The carrier domain studied here, from Streptomyces, poses a mixed chemical problem. Its exposed site sets greasy side chains (phenylalanine, leucine, proline) beside positively charged arginines and small polar serines. A binder has to cover the grease, answer the charge and satisfy the polar groups, all within one small footprint. In carrier domains, a conserved serine typically holds the flexible arm that carries the cargo.

Target, the carrier domain: MAERLLAEIWEELLGVTGVGAGDDFFALGGHSLLATRLTGRIAARIGTRVPLRLVFEHPVLADLAQHLPASDSWASSEAIPRVQRVRGRIGR

The binder is a nanobody, a single antibody domain that makes contact mostly through three loops, CDR1, CDR2 and CDR3. Residues are numbered sequentially along each chain shown, not by an antibody scheme.

Starting nanobody, the first template: QVQLVQSGGGLVQAGGSLRLSCAASVRNFSDYVMGWYRQAPGKQRELVADIYNPDNINYADSGKGRFTISRDNAKNTVYLQMNRLKPEDTAVYYCHAIDLDDVSIAAWGQGTQVTVSS

This is the structural model for those sequences.
């Protein structure tokens, strides 16, 4: 879940497609200014501050995802209603 | 407040070398990512290199193999050694600092011109 979101953000910020779990943010063209924007985009999605330090210490997408704070916000913010969930969920 | 003071730069023939320096006025220099960016006329500012520590150094492709970024935490200073300079390296070079634990604490240096004549 976190890896998919990170890949989407990385693709937008870096102007690339096909970002995978083994990709390195800086090898794809990232740098400190883009890393600052990355942490801001993640924080907006999960509602919790993400230190820039995590990006520099864990630049590979899968590794960064493992070090992000656990967050219910991955599920609730920006959530897209599922067709199956709409049929089976009441609180719409 | 972070203040960055750059030194070095100037006019050099193609194939030559220059070393840029940038001194920071901070208490916890090792907590900063230091970087060098450049901006040629009519172009956007682009990364040259950045460094957090010896295990986290990133180079743009344009200078890879020719440029070396380093830092001396005892002197609060970051360096860019530029070798085998090409006319395409002509730009204003800017030092950048950002605190890894508080991104609102960031600064740019004043800029220094590097001109590489053919």
């Amino acid at each position: 879940m976190a890896e998919r979101l990170l890949a989407e953000i990385w693709e937008e910020l870096l102007g690339v497609t096909g970002v995978g779990a083994g990709d390195d943010f800086f090898a794809l063209g990232g740098h400190s200014l883009l890393a600052t924007r990355l942490t801001g985009r993640i924080a907006a999605r999960i509602g919790t501050r993400v230190p820039l330090r995590l990006v520099f210490e864990h630049p590979v997408l899968a590794d960064l995802a493992q070090h992000l704070p656990a967050s219910d916000s991955w599920a609730s913010s920006e959530a897209i209603p599922r067709v199956q969930r709409v049929r089976g969920r009441i609180g719409r | 407040q972070v203040q960055l003071v750059q030194s070095g730069g100037g006019l050099v023939q193609a194939g030559g070398s220059l070393r840029l320096s940038c001194a920071a006025s901070v208490r916890n220099f090792s907590d900063y990512v230091m970087g060098w960016y450049r901006q040629a006329p009519g172009k956007q500012r682009e990364l040259v290199a950045d460094i957090y520590n010896p295990d986290n150094i990133n180079y743009a492709d344009s200078g890879k193999g020719r440029f070396t970024i380093s830092r001396d935490n005892a002197k609060n200073t970051v360096y860019l050694q530029m070798n085998r300079l090409k006319p395409e390296d002509t730009a204003v070079y800017y030092c950048h600092a950002i605190d890894l634990d508080d991104v609102s604490i960031a600064a740019w240096g004043q800029g220094t011109q590097v001109t590489v004549s053919s």

Every structure and every ranking below is computed, not measured, and any of them may be mistaken. On the target, the modelled site includes Phe26, His31, Ser32, Leu33, Thr36, Arg49, Leu52, Arg53 and Phe56. For each mutant, try to guess the outcome before reading the answer. Each is compared with the template, the best-ranked design so far.

What happens when a mutant combines aspartate 50 to serine, in CDR2, with leucine 100 to methionine, in CDR3? In the template, Asp50 hydrogen-bonds to the backbone of the target's Ser32. Leu100 packs against target Leu52, Arg53 and Phe56, and its backbone pairs with the backbones of Leu52 and Arg53.

Prediction: this mutant ranks worse, and the template stays. Ser50 has no steady target contact, while Met100 keeps its packing but pairs through its backbone with Arg53 only. Serine is shorter than aspartate and uncharged, which may explain the lost contact, but the two mutations can't be judged separately.

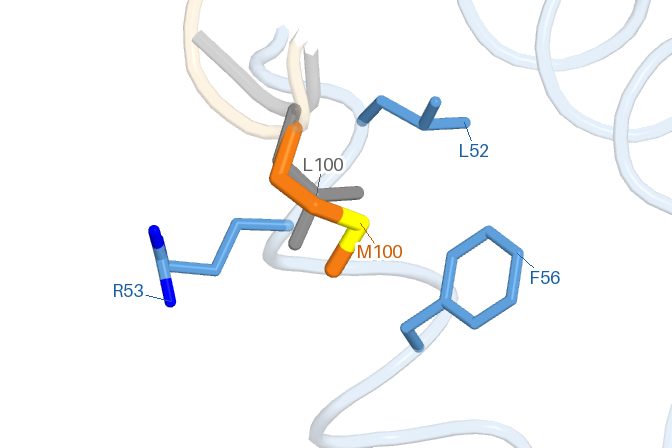
Leucine 100 to methionine, with the old side chain in gray, the new one in orange and target residues Leu52, Arg53 and Phe56 in blue. The close-ups each come from a single predicted structure, whose polar contacts are dashed; the text follows the consensus of the predictions, so the two can differ.

How does the template respond to aspartate 99 to serine together with serine 104 to aspartate, both in CDR3? Asp99 only grazes target Leu52, and Ser104 has no steady target contact.

Prediction: the calculation favors this mutant, which becomes the new template. Asp104 now forms a salt bridge with target Arg49, and so does the unchanged Asp102; Ser99 still only grazes Leu52. Opposite charges attract, so the new acid is a plausible contributor, though the pair was tested only together.

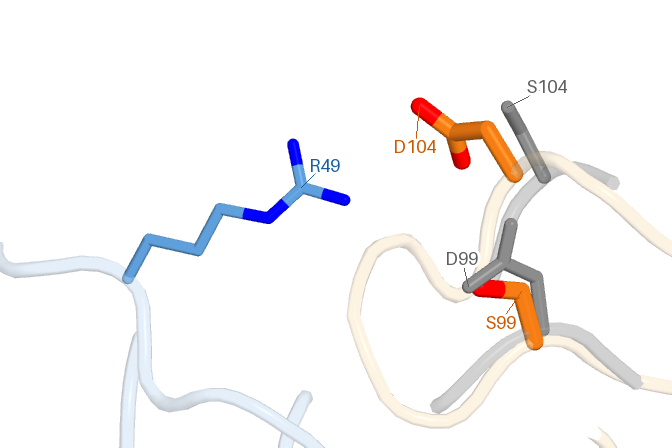
Serine 104 to aspartate and aspartate 99 to serine, shown with target Arg49.

Asp101, in CDR3, forms a salt bridge with target Arg53. What does aspartate 101 to serine do?

Prediction: binding is expected to be weaker, so the template is kept. Ser101 hardly reaches Arg53, and two neighbors shift as well: Leu100 loses its backbone pairing with Leu52 and Arg53, and Tyr52 no longer packs on Phe56. A likely reason is that serine has no charge to offer the arginine.

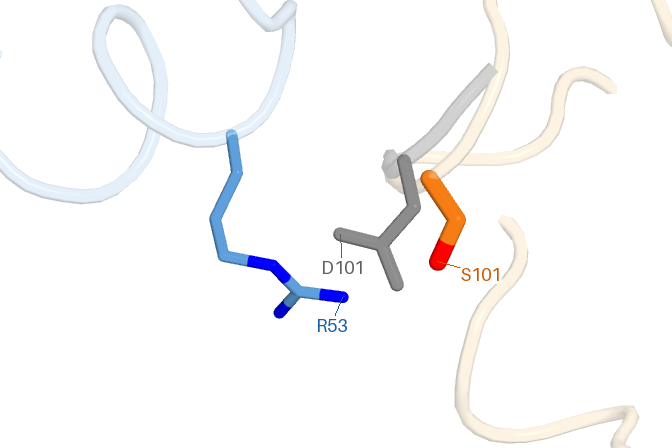
Aspartate 101 to serine, shown with target Arg53.

Consider two CDR3 mutations at once, histidine 96 to tryptophan and leucine 100 to methionine. His96 packs on target Leu33; Leu100 has the packing and backbone pairing already described. Does the mutant hold up?

Prediction: it ranks far worse, and the template remains. The model settles on no trustworthy arrangement, so there are no new contacts to interpret. Tryptophan is much bulkier than histidine and may not fit, but the pairing leaves that open.

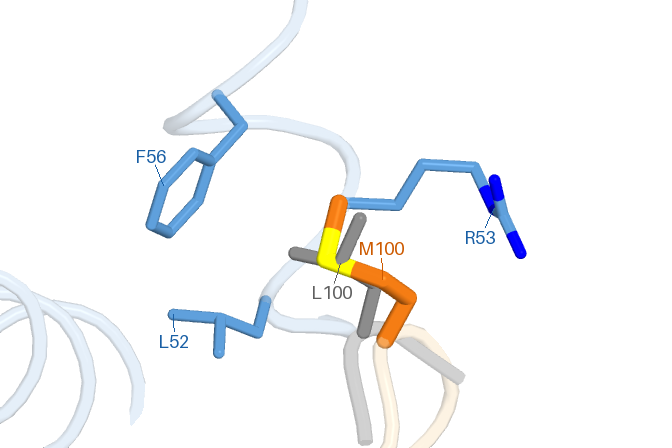
Leucine 100 to methionine, shown with target Leu52, Arg53 and Phe56.

Val33, in CDR1, packs against target Ser32 and Phe56. What follows from valine 33 to tyrosine, which adds an aromatic ring?

Prediction: the calculation strongly disfavors it, and the template stands. No reliable binding arrangement emerges. Since this is a single mutation, the drop belongs to position 33; tyrosine's larger size is the likely problem.

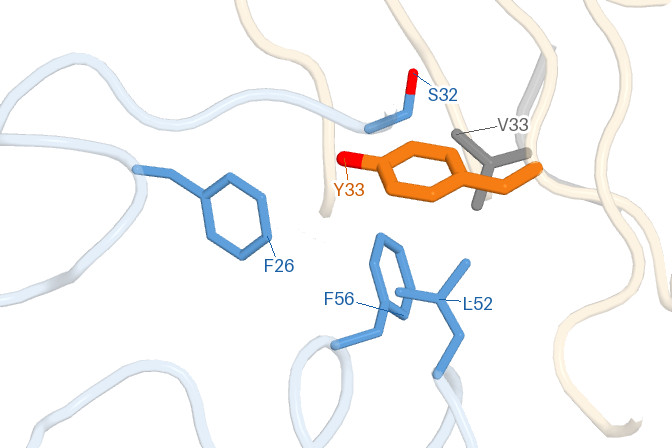
Valine 33 to tyrosine, shown with target Phe26, Ser32, Leu52 and Phe56.

Now valine 33 to glutamine is joined by aspartate 101 to glutamine. Val33 touches Ser32 and Phe56, and Asp101 bridges to Arg53. How does this mutant rank?

Prediction: far worse, leaving the template in place. Again the modelled pose can't be trusted. One mutation puts a polar group where a greasy one sat and the other removes a negative charge; either could hurt, and the result doesn't say which does.

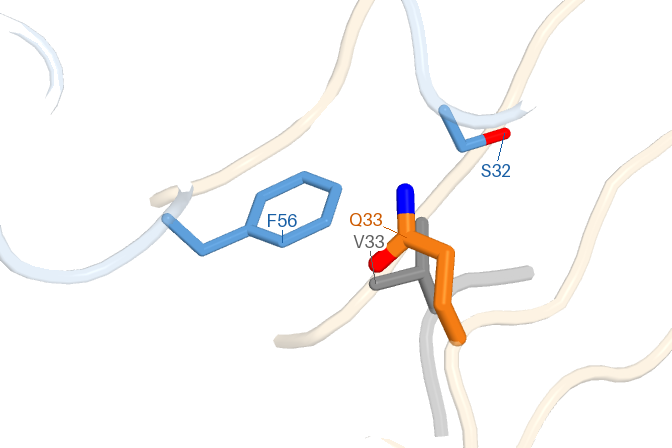
Valine 33 to glutamine, shown with target Ser32 and Phe56.

What if aspartate 50 to serine comes with leucine 100 to proline? In this template Asp50 packs on target His31 and hydrogen-bonds to Ser32, both side chain and backbone. Leu100 packs on Leu52, Arg53 and Phe56 and pairs with the first two through its backbone.

Prediction: a much weaker binder is expected, and the template is unchanged. The model gives no dependable pose. Proline lacks the backbone N-H that other residues have, which may disturb the pairing at position 100, although the loss of Asp50 could matter too.

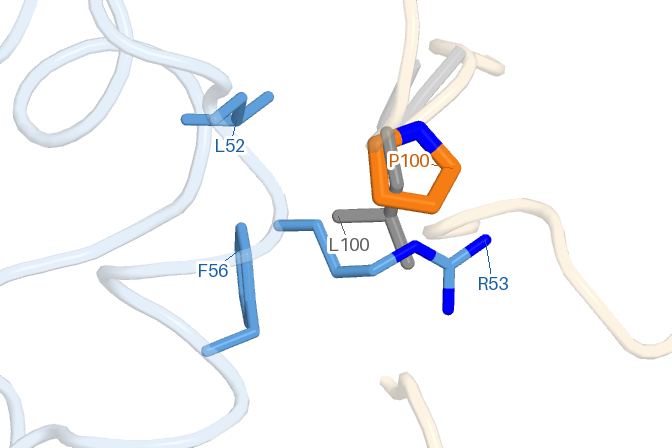
Leucine 100 to proline, shown with target Leu52, Arg53 and Phe56.

Two neighboring CDR3 residues become aromatic: isoleucine 98 to tyrosine and serine 99 to tyrosine. Ile98 packs on target Thr36 and Leu52, while Ser99 only grazes Leu52. Is the added surface useful?

Prediction: the mutant ranks far worse, so the template carries on. The computed complex is too uncertain to show what the tyrosines touch. Two large rings side by side may be too bulky here, but neither is tested alone.

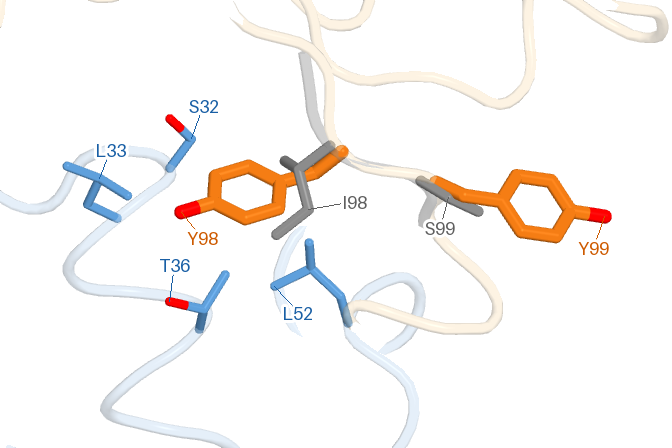
Isoleucine 98 to tyrosine and serine 99 to tyrosine, shown with target Ser32, Leu33, Thr36 and Leu52.

Leucine 100 to glutamate places an acid near target Arg53, and valine 103 to serine trims another CDR3 side chain. Leu100 packs on Leu52, Arg53 and Phe56; Val103 packs on Thr36 and Leu52. Does the extra charge pay?

Prediction: binding is predicted to be much weaker, and the template stays. Glu100 does form a salt bridge with Arg53 and packs on Pro51, but Asp31 and Asp101 both lose their own salt bridges to that arginine. Ser103 keeps only Thr36. The new acid seems to replace existing charge pairs while giving up greasy contact with Leu52 and Phe56.

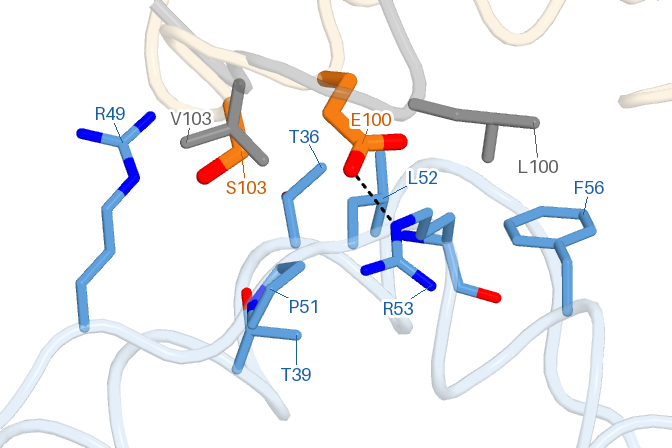
Leucine 100 to glutamate and valine 103 to serine, shown with target Thr36, Thr39, Arg49, Pro51, Leu52, Arg53 and Phe56.

What is the effect of asparagine 58 to arginine, in CDR2, with aspartate 101 to isoleucine, in CDR3? Asn58 packs on target Phe26, and Asp101 holds its salt bridge with Arg53.

Prediction: the calculation disfavors the mutant by a wide margin, and the template is retained. There is no credible pose to read. Isoleucine can't answer Arg53's charge, a likely cost, but arginine 58 changes at the same time.

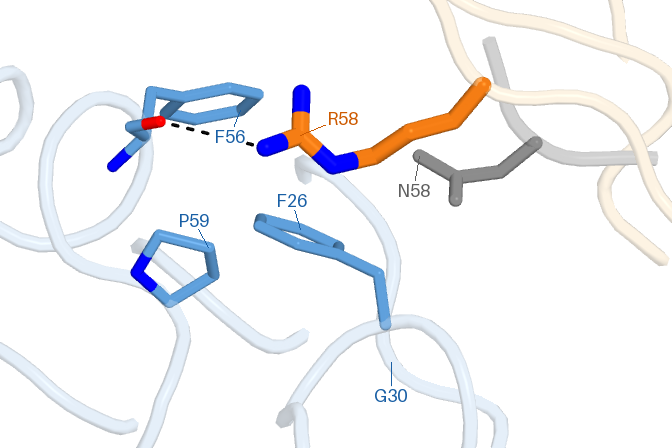
Asparagine 58 to arginine, shown with target Phe26, Gly30, Phe56 and Pro59.

Val103 packs on target Thr36 and Leu52. Does valine 103 to isoleucine, one carbon larger, change anything?

Prediction: it ranks about level with the template, which is kept. Ile103 touches the same two residues. The side chains are similar in size and greasiness, which probably accounts for the tie.

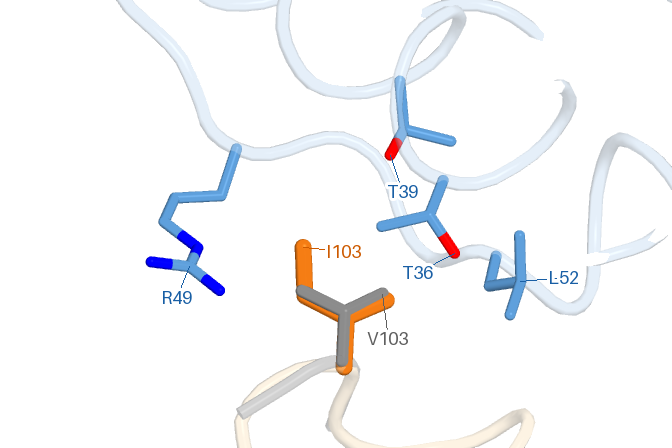
Valine 103 to isoleucine, shown with target Thr36, Thr39, Arg49 and Leu52.

A mutant takes valine 33 to leucine and leucine 100 to tyrosine. Val33 packs on Ser32 and Phe56; Leu100 packs on Leu52, Arg53 and Phe56 and pairs through its backbone. Can the greasy patch accept both?

Prediction: it is expected to bind far more weakly, and the template holds. The model reaches no convincing arrangement. Both new side chains are larger than the old ones, so crowding is a reasonable guess, with the blame unassigned.

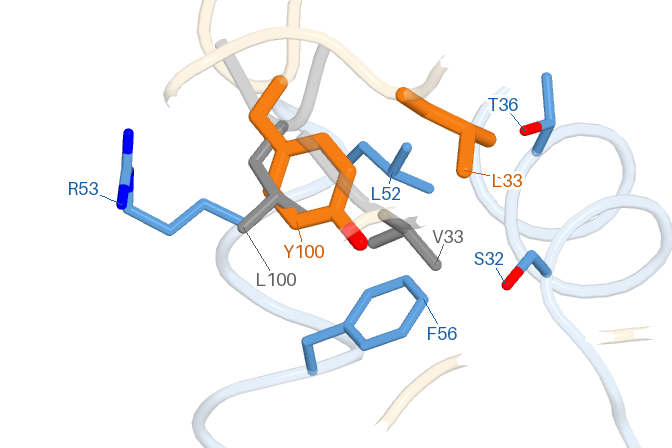
Leucine 100 to tyrosine and valine 33 to leucine, shown with target Ser32, Thr36, Leu52, Arg53 and Phe56.

How does the template take leucine 100 to valine with aspartate 102 to glutamate? Leu100 has its usual packing and backbone pairing, and Asp102 forms a salt bridge with target Arg49.

Prediction: this one ranks worse, and the template persists. Val100 packs only on Arg53 and pairs only with its backbone. Glu102 has no steady contact, Asp104 loses its salt bridge to Arg49, and Val103 lets go of Thr36 and Leu52. Valine is smaller than leucine, which may explain the reduced packing, but the mutations aren't separated.

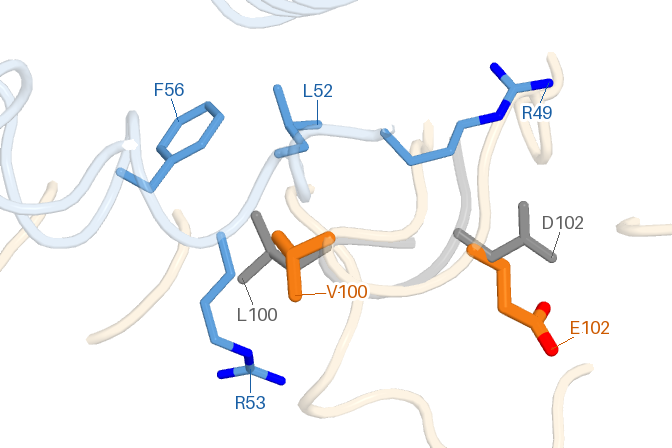
Leucine 100 to valine and aspartate 102 to glutamate, shown with target Arg49, Leu52, Arg53 and Phe56.

Met34, in CDR1, has no steady contact with the target. What does methionine 34 to serine do?

Prediction: the mutant ranks better and becomes the template. Ser34 doesn't touch the target either, and Tyr52 even loses its hydrogen bond to Arg53. The contacts don't explain the gain.

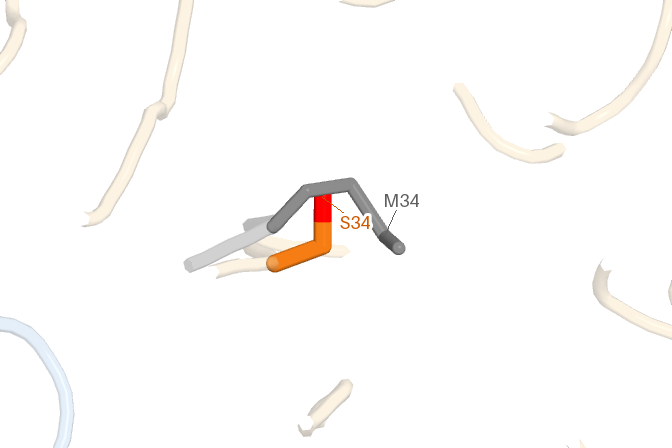
Methionine 34 to serine, with no target residue close enough to be drawn.

Next come asparagine 56 to arginine, in CDR2, and valine 103 to threonine, in CDR3. Asn56 only brushes target Phe56, while Val103 packs on Thr36 and Leu52. Where does the mutant land?

Prediction: stronger binding is predicted, and this mutant is the new template. Arg56 packs on Phe56 and Pro59, whereas Thr103 has no steady contact. Arginine's longer side chain can cover more surface, a plausible benefit, though the gain belongs to the pair.

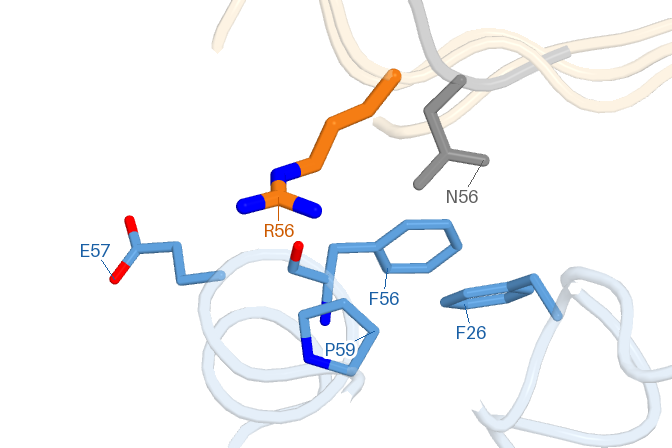
Asparagine 56 to arginine, shown with target Phe26, Phe56, Glu57 and Pro59.

Asn58 packs on target Phe26. What does asparagine 58 to arginine do by itself?

Prediction: it ranks worse, so the template is not replaced. Arg58 trades Phe26 for packing on His31 and a hydrogen bond to the backbone of Gly30. The larger, charged side chain seems to suit this spot less well than asparagine.

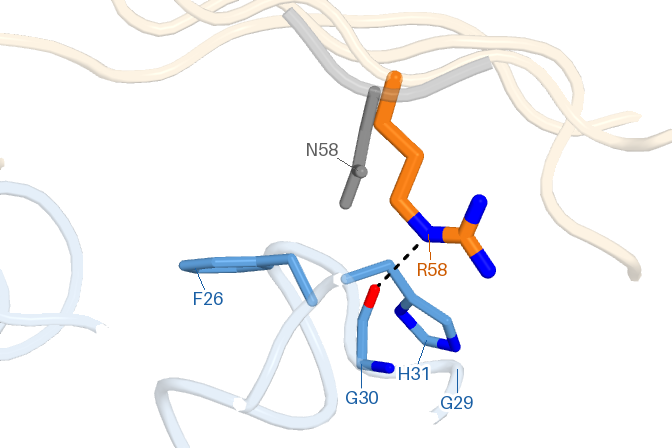
Asparagine 58 to arginine, shown with target Phe26, Gly29, Gly30 and His31.

Aspartate 50 to serine now accompanies aspartate 101 to glutamate, which keeps the negative charge. Asp50 hydrogen-bonds to Ser32, side chain and backbone; Asp101 bridges to Arg53. Is keeping the charge enough?

Prediction: the mutant ranks far worse, and the template survives. Glu101 retains the salt bridge, but Ser50 only grazes Ser32, Tyr37 loses its hydrogen bond to His31, and Ile98 leaves Ser32. The shorter serine probably gives up the polar contact, though glutamate's extra length can't be cleared.

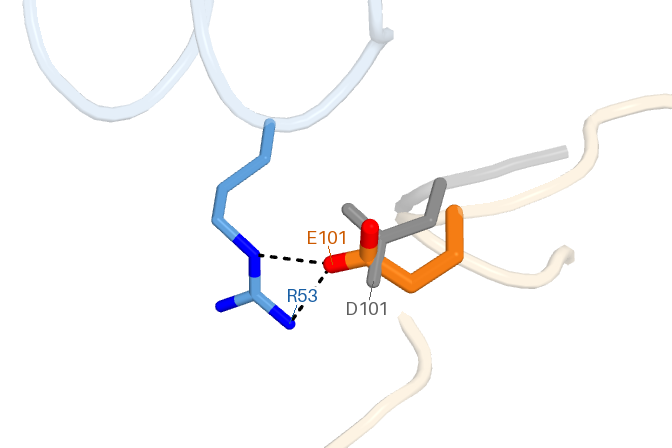
Aspartate 101 to glutamate, shown with target Arg53.

In CDR3, serine 99 to asparagine is paired with aspartate 102 to asparagine. Ser99 only grazes Leu52, and in this template Asp102 barely meets Arg49. Does the swap matter?

Prediction: there is essentially no change in rank, and the template is kept. Both asparagines make the same slight contacts as before, while Ile98 loses Thr36. With so little contact at either position, little was probably at stake.

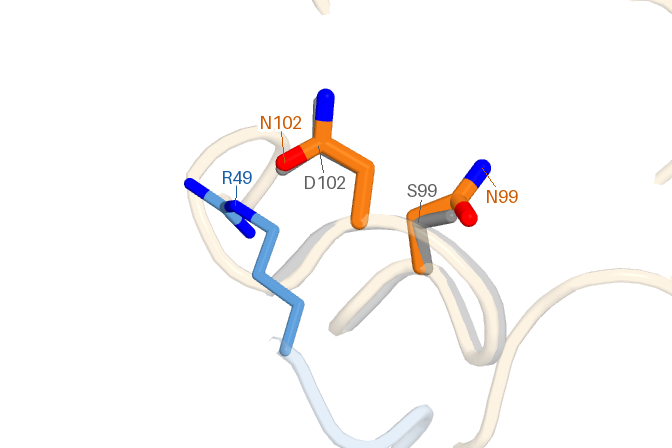
Aspartate 102 to asparagine and serine 99 to asparagine, shown with target Arg49.

The overall best is therefore the template carrying serine 34, arginine 56, serine 99, threonine 103 and aspartate 104. It ranks far better than the starting nanobody, with a confidently modelled interface, yet whether it really binds is unknown.

Final nanobody: QVQLVQSGGGLVQAGGSLRLSCAASVRNFSDYVSGWYRQAPGKQRELVADIYNPDRINYADSGKGRFTISRDNAKNTVYLQMNRLKPEDTAVYYCHAISLDDTDIAAWGQGTQVTVSS

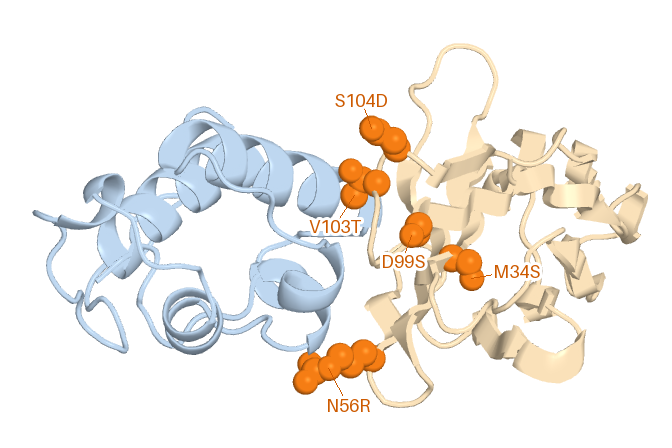
The whole final complex, target in pale blue and binder in pale orange, with the side chains that differ from the start as orange spheres.

What does this target want from a binder? The predictions favor an acid at position 101 facing Arg53: serine alone ranks worse there, and glutamate keeps the salt bridge but fails alongside a change at position 50. They favor a compact greasy side chain at 33, where tyrosine alone fares far worse, and leucine at 100, lying over Leu52 and Phe56. Every replacement at 100 loses rank, but always with a partner mutation. Aspartate 50, which reaches Ser32, also looks worth keeping, with the same caution. Asparagine suits position 58, beside Phe26, better than arginine does.

Other positions give more room. Position 103 accepts isoleucine, and threonine appears in a favored pair. Arginine at 56 can cover Phe56 and Pro59, and an acid at 104 can meet Arg49, but each arrived with a second mutation, and the final model shows no steady contact with Arg49. Serine 34 helps for reasons the contacts don't reveal.

What to avoid, on these predictions, is extra bulk at 33, removing the charge at 101, and assuming that any new salt bridge is a gain: glutamate 100 makes one with Arg53, in a mutant that loses two others and ranks far worse.